# Nanobody variants against an EthD domain-containing protein

Target, a bacterial EthD domain-containing protein: MIKLTFCLRRLPHLTREEFQTYWRETHAPLVAKHAEVLGILRYVQNHTAYDEMNAGMQASRGGPPSYDGVAELWFESEEAMAANTSEAAAKAGRELLEDEKKFIDLANSPLWFGDEFEVVK

Starting nanobody, numbered sequentially along the chain: ELQLVESGGGLVQAGGSLTVSCAASGFTLSIPYMGWSRQAPGKERELVAAIWDDDDTNYADTVKGRFTISRDNAKNTLYLQMNSLKPEDTAMYYCAKLVWPLGAPFGYWGQGTQVTVSG

The two are predicted to dock like this:
Amino acid sequence: MIKLTFCLRRLPHLTREEFQTYWRETHAPLVAKHAEVLGILRYVQNHTAYDEMNAGMQASRGGPPSYDGVAELWFESEEAMAANTSEAAAKAGRELLEDEKKFIDLANSPLWFGDEFEVVK
Amino acid sequence: ELQLVESGGGLVQAGGSLTVSCAASGFTLSIPYMGWSRQAPGKERELVAAIWDDDDTNYADTVKGRFTISRDNAKNTLYLQMNSLKPEDTAMYYCAKLVWPLGAPFGYWGQGTQVTVSG
Repeated sequence: MIKLTFCLRRLPHLTREEFQTYWRETHAPLVAKHAEVLGILRYVQNHTAYDEMNAGMQASRGGPPSYDGVAELWFESEEAMAANTSEAAAKAGRELLEDEKKFIDLANSPLWFGDEFEVVK
Repeated sequence: ELQLVESGGGLVQAGGSLTVSCAASGFTLSIPYMGWSRQAPGKERELVAAIWDDDDTNYADTVKGRFTISRDNAKNTLYLQMNSLKPEDTAMYYCAKLVWPLGAPFGYWGQGTQVTVSG
């Protein structure tokens, strides 16, 4: 399987609570609705929380501020995704992208495909 | 089986215009999402323009305002009109079917068509 990781920054006019509520309650059901046609095998939302712990880890490393959340999506393979060219899949993907624009600062939200290497089960 | 054949490339002077085209075979006129990518020597392939089957379009910032993507479903053909060409537009140009969420071509592009901008 291959994994899409999407690190999310909220639009500037939203609070984190507004962003995470929209993501969980409006966007997540839309992803679930289209999961089969898009070939999404698993979808997980990691909602940023524990801000005092996060601030401590940031300070000890001199690091950047955290994202507002991370979306994780699993697909069967690169080949299966490249072959998923139906009209239904394309329109479902477009609907998801248009919904992302409503709450995600896309220009500052990196995403990538990667392969998992499991070290501790 | 899907096949895509690019054509119309050539040598053009800086500031000039050129249209490249892509003929599609092996599938119907209603291709939901298609685009043009380019690759200059020693550089990664870059998506420059994309078009939906309702003619909604997206462009890379580097070509916005200069390039226009269009399609003719009756001819099974995708076009890229390139205006105000610059030497940095020199690349091999590929058309492709696009897949969400990638937004980039996978598995469905031809040999490409070379565009060379002099000056």

All structures, and every call on whether a mutation strengthens, weakens or preserves binding, are computed rather than measured.

## 1. Y108D

Y108D, in the binder's CDR3, is evaluated. Predicted verdict: neutral. Neither the start nor the mutant can be placed reliably on the target, so contacts cannot say why trading an aromatic ring for an acid matters so little. The start remains the running best.

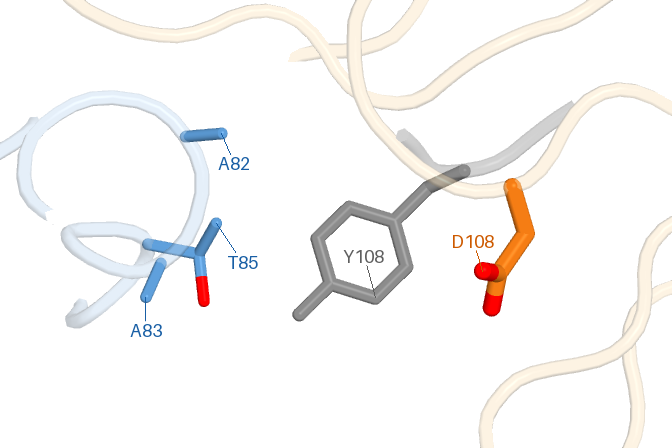
Y108D with target A82, A83 and T85; the old side chain is gray, the new one orange and target residues blue. Each close-up shows one of several predicted models, with close polar atoms joined by dashes; the discussion ignores those that don't recur across predictions.

## 2. W52Q

In terms of binding the target, W52Q in CDR2 is predicted to make the binder inferior to the running best. The pose is uncertain before and after. A polar amide may be a poor substitute for tryptophan's hydrophobic surface. The mutation is dropped.

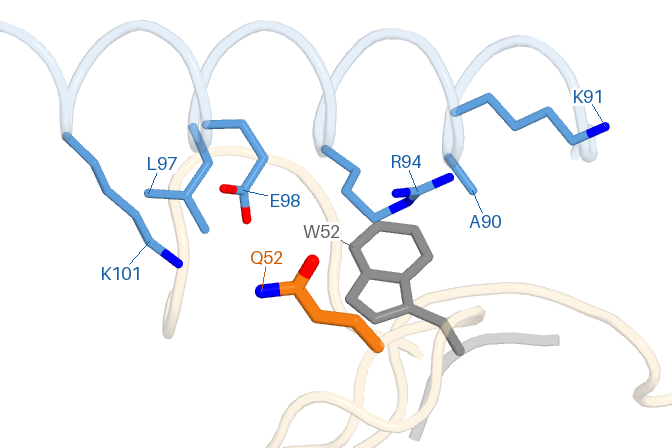
W52Q with target A90, K91, R94, L97, E98 and K101.

## 3. W52P

The interface after W52P is modelled as less stable, and the start is kept. There is again no dependable pose to inspect. Proline removes a backbone NH and restricts the chain's shape, either of which could disturb CDR2.

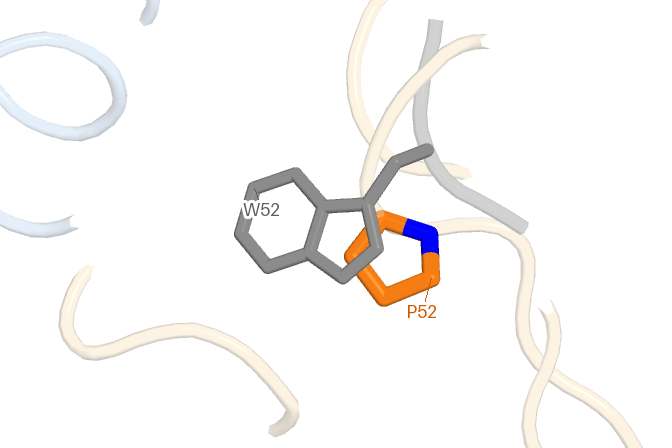
W52P, with the old binder laid onto the new pose.

## 4. F106L

Per the model, binding after F106L in CDR3 moves neither up nor down. Leucine is smaller than phenylalanine but still hydrophobic. With both poses unresolved, this says little about what the position needs, and F106 stays.

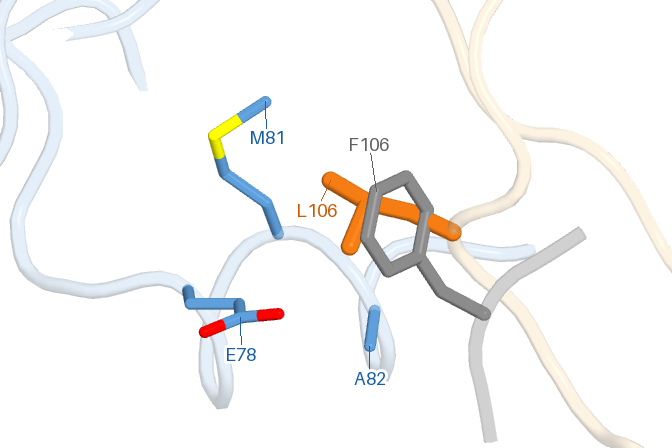
F106L with target E78, M81 and A82.

## 5. W52Y, K97Q and V99Y

W52Y, K97Q and V99Y are evaluated together. Predicted verdict: loss. CDR2 gets a smaller aromatic, while CDR3 loses a charge and gains bulk. No reliable pose emerges, and the three effects cannot be separated. None is kept.

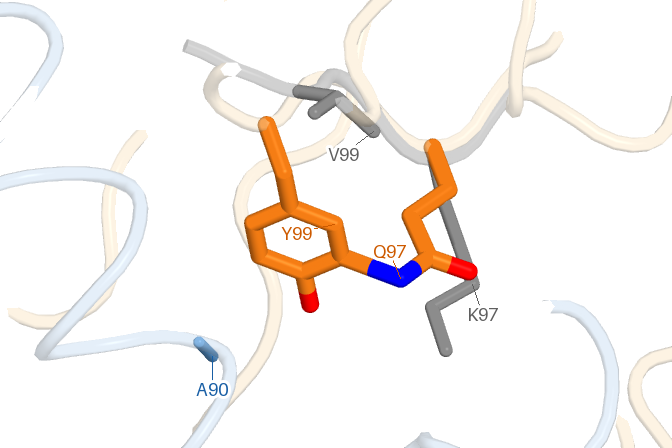
V99Y and K97Q with target A90, the old binder laid onto the new pose.

## 6. P32Y, L102Y and G103S

Together, P32Y in CDR1 and L102Y and G103S in CDR3 are predicted to make the binder far superior to the running best. A well-defined pose appears. Binder Y32 rests against target E87 and A90, binder Y102 grazes target G93, R94 and L97, and binder S103 makes no lasting contact.

Both tyrosines lie along a helical stretch of the target, where small alanine and glycine residues plausibly leave room for flat rings. The gain belongs to the set, and all three enter the running best.

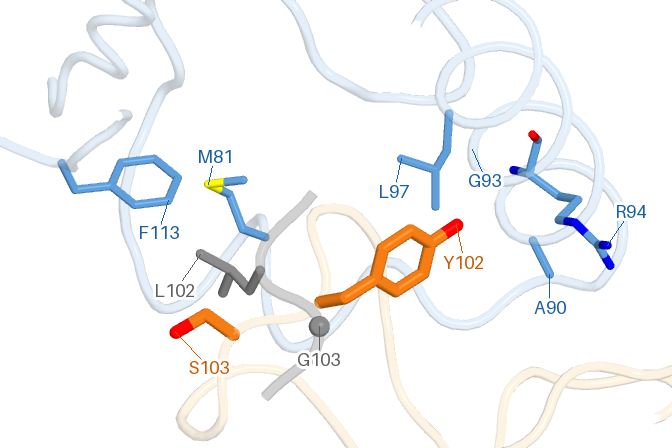
L102Y and G103S with target M81, A90, G93, R94, L97 and F113.

## 7. I31F, D54F and W100Y

The interface after I31F, D54F and W100Y is expected to be far less stable. In the running best, binder I31 lies against target E87, binder D54 forms a salt bridge with target R94, and binder W100 nestles among target L38, I40, F75, G93 and L96.

The mutant has no trustworthy pose and is dropped. Losing the charge pair or shrinking the ring in that hydrophobic cluster could be responsible, as could added bulk in CDR1.

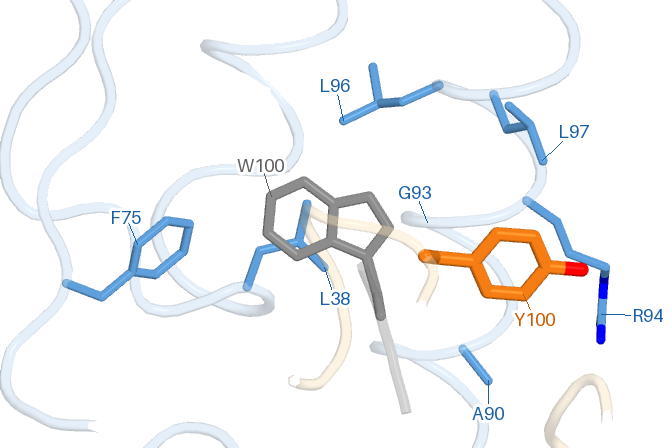
W100Y with target L38, F75, A90, G93, R94, L96 and L97.

## 8. Y32K, D54H and F106L

Per the model, binding after Y32K, D54H and F106L falls steeply, so the running best stands. The pose becomes uncertain. The mutations remove the ring that met target E87 and A90, the acid paired with target R94, and the phenyl group seated against target E78, M81, A82 and F113. F106L was neutral in a binder with no settled pose, which does not clear it here.

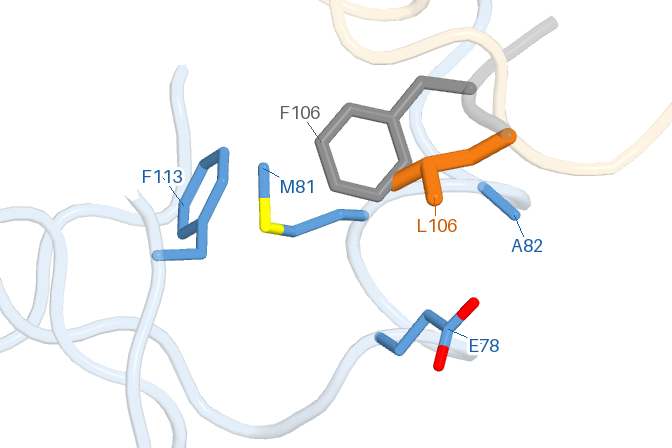
F106L with target E78, M81, A82 and F113.

## 9. Y102L

The reversion Y102L is evaluated alone. Predicted verdict: loss. Leucine presses against target L97, whereas tyrosine lightly spans target G93, R94 and L97. That broader reach may be what counts, and Y102 stays. A pose survives without it, suggesting that P32Y, G103S or both also contribute to mutant 6.

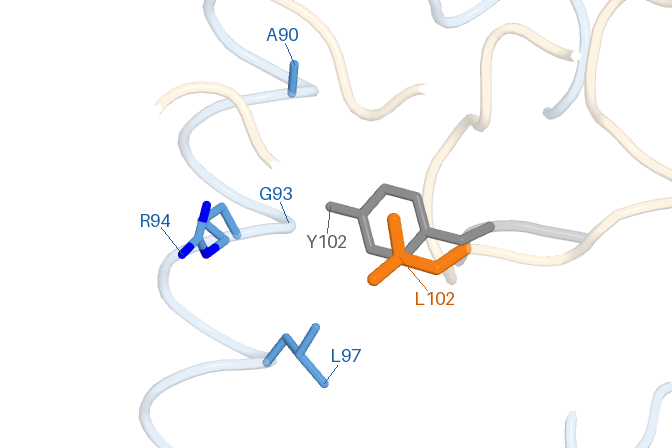
Y102L with target A90, G93, R94 and L97.

## 10. W52I

For binding the target, W52I is predicted to make the binder superior to the running best. Tryptophan contacted target R94 and L97, while isoleucine keeps only R94. The pose shifts, bringing binder Y33 onto target L97 and binder P101 onto target L4, though binder D53 now sits near the like-charged target E98.

Given the glutamine and proline results, the position seems to suit a compact hydrophobic residue with an ordinary backbone. W52I is carried forward.

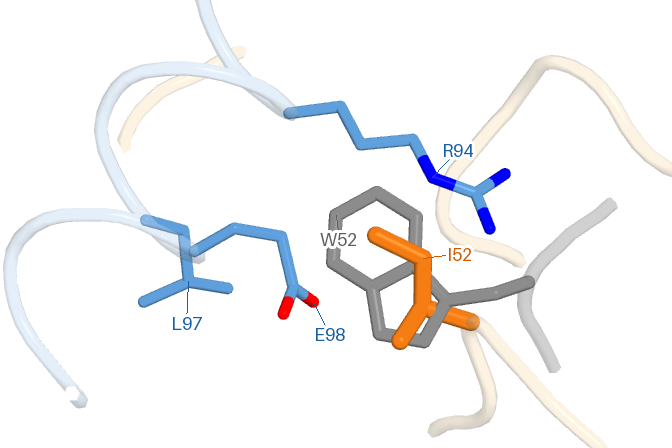
W52I with target R94, L97 and E98.

## 11. Y102L with I52 in place

The interface after Y102L, now alongside binder I52, is modelled as far less stable. In the shifted pose, tyrosine hydrogen-bonds to the backbone of target G93 and R94 and leans on target L97. Leucine's side chain cannot make those bonds and only skims L97. Binder V99 also loses target T85, and binder P101 loses target M81. The hydrogen bonds probably explain why this reversion costs more than before. Y102 is retained.

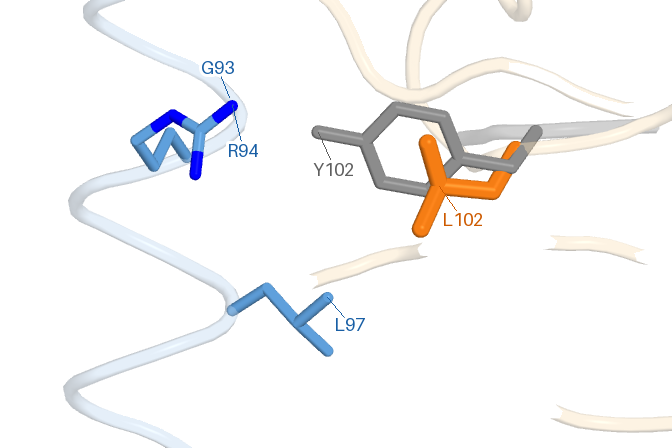
Y102L with target G93, R94 and L97.

## 12. F106W

Modelled binding after F106W stays about level with the running best. Tryptophan keeps the packing against target E78, M81, A82 and F113 and adds a hydrogen bond to E78. The patch appears to accept either aromatic, and the new bond may merely replace one to water. F106 stays.

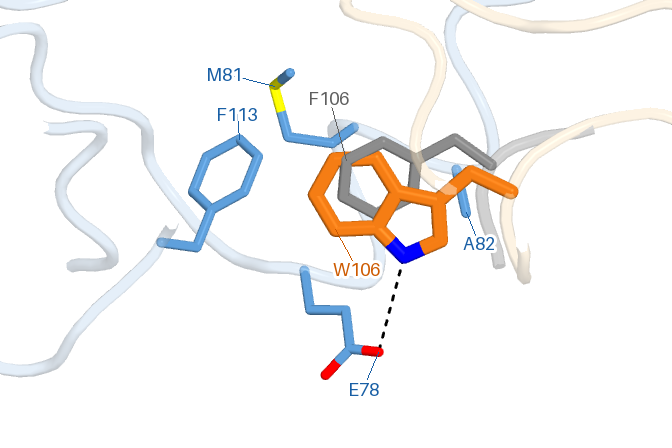
F106W with target E78, M81, A82 and F113.

## 13. Y102T

Y102T is evaluated. Predicted verdict: large loss. The binder no longer has a dependable placement. Threonine has a hydroxyl too, but is probably too short to reach the backbone of target G93 and R94 while covering target L97. The mutation is dropped.

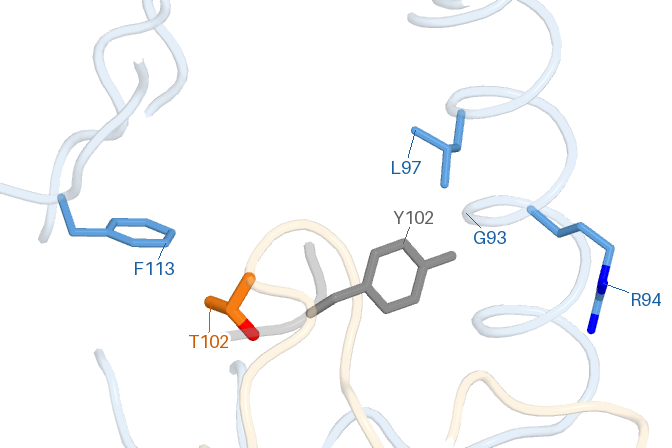
Y102T with target G93, R94, L97 and F113.

## 14. V99W

V99W in CDR3 is expected to leave the binder far inferior to the running best. Valine sits against target T85, whereas tryptophan reaches target F75 and M81 and the pose shifts. Binder I52 gains a backbone hydrogen bond to target R94, but the binder's W100, P101 and Y102 lose their hold on target I40, M81 and the R94 backbone, respectively. The large ring seems to displace its own neighbours, and V99 is kept.

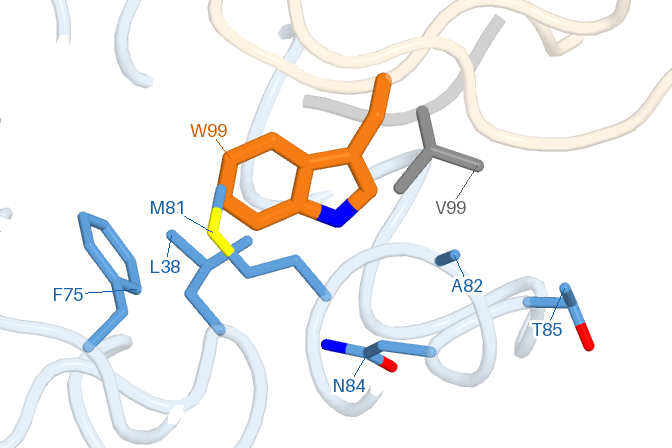
V99W with target L38, F75, M81, A82, N84 and T85.

## 15. Y33I

The interface after Y33I in CDR1 is predicted to be more stable. Tyrosine lay against target L97, while isoleucine only brushes target R94 and L97. Binder I31 and I52 gain backbone hydrogen bonds to target R94, and I52 moves its packing from R94 to L97. Binder D53 gives up a salt bridge with target R94 but also escapes the like charge of target E98.

The smaller side chain may let the loops settle around the arginine. Y33I joins the running best.

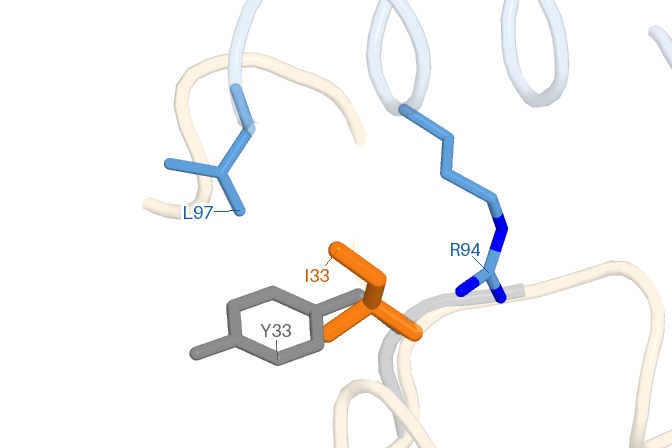
Y33I with target R94 and L97.

## 16. K97L

Per the model, binding after K97L in the binder's CDR3 moves upward. Lysine and leucine both make only glancing contact with target T85. Elsewhere, binder Y102 gains packing against target G93, and binder V99 loses target N84. These changes do not clearly explain the result, though leucine may support the loop's shape better. K97L is carried forward.

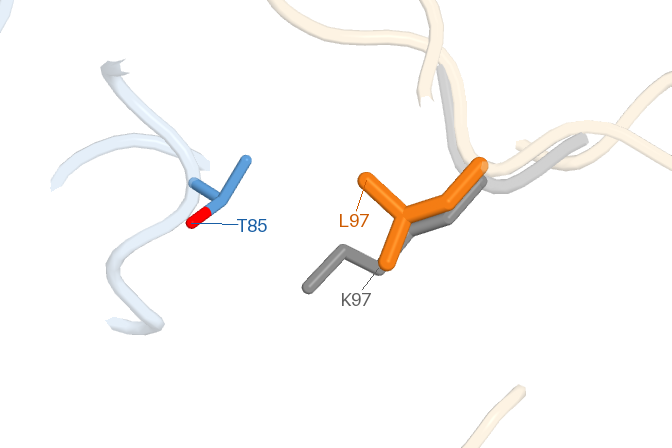
Binder K97L with target T85.

## 17. S30M

S30M in CDR1 is evaluated. Predicted verdict: neutral. Both residues hydrogen-bond to target R94 through their own backbone, which is probably why the side chain matters little. S30 stays.

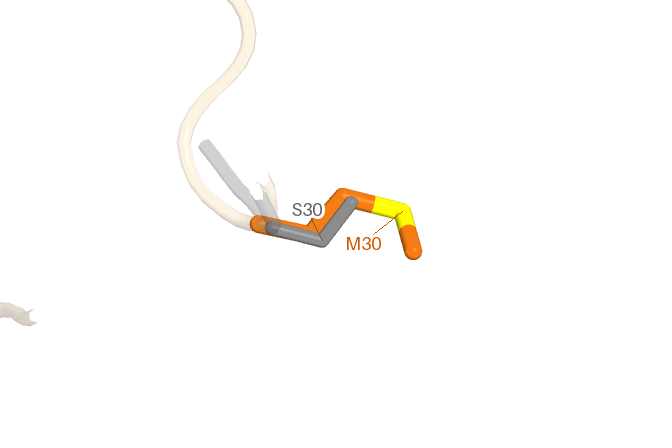
S30M, with no target residue near enough to be drawn.

## 18. Y32P, Y102S and P105S

In binding the target, the mutant with Y32P, Y102S and P105S is predicted to be far inferior to the running best. Binder P32 keeps a backbone hydrogen bond to target R94, but loses tyrosine's bonds to the backbone of target T85 and E87 and its packing against S86, E87 and A90. Binder S102 has no persistent contact, and binder position 105 goes from skimming target E78 and A82 to skimming E78 alone.

New contacts, including a salt bridge from binder D53 to target R94, do not compensate. The missing tyrosines are the likely cause, though no mutation is isolated here. None is kept.

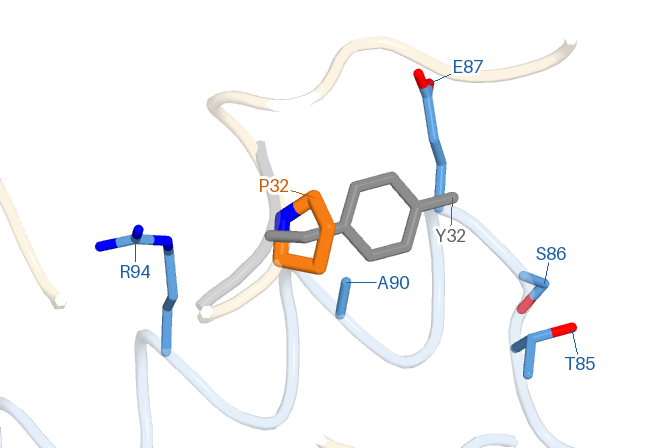
Y32P with target T85, S86, E87, A90 and R94.

## What the predictions favor

The overall best is mutant 16, which carries P32Y, Y33I, W52I, K97L, L102Y and G103S. It has a confidently modelled interface and is predicted to bind far better than the start.

Final sequence: ELQLVESGGGLVQAGGSLTVSCAASGFTLSIYIMGWSRQAPGKERELVAAIIDDDDTNYADTVKGRFTISRDNAKNTLYLQMNSLKPEDTAMYYCALLVWPYSAPFGYWGQGTQVTVSG

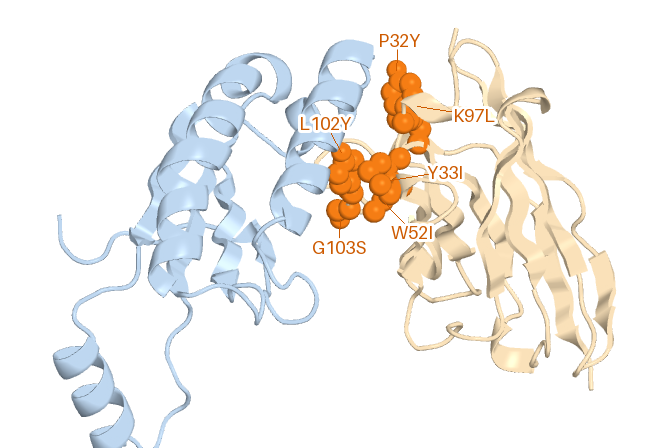
The final complex, target pale blue and binder pale orange, with side chains that differ from the start as orange spheres.

The predictions favor a CDR3 that covers the target's hydrophobic surface. Binder W100 meets target L38, I40, L73, F75, G93 and L96, and binder P101 meets target L4, M81 and F113, though neither is tested alone. Phenylalanine or tryptophan suits binder position 106. The best-supported preference is tyrosine at 102, whose ring and hydroxyl combine packing with hydrogen bonds to the target's helical backbone.

Target R94 is the polar centre, bonding to the backbone of binder positions 30, 31, 32 and 52. Around it, the predictions favor isoleucine over the original aromatics at binder 33 and 52, with Y32 covering the target's T85 to E87 stretch. Binder D56 adds a salt bridge to target K101, and leucine is preferred to lysine at binder 97.

The predictions argue against leucine or threonine at binder 102, tryptophan at 99 and, on evidence from uncertain poses, glutamine or proline at 52. Above all, they favor side chains sized so that their neighbours can keep their packing and hydrogen bonds.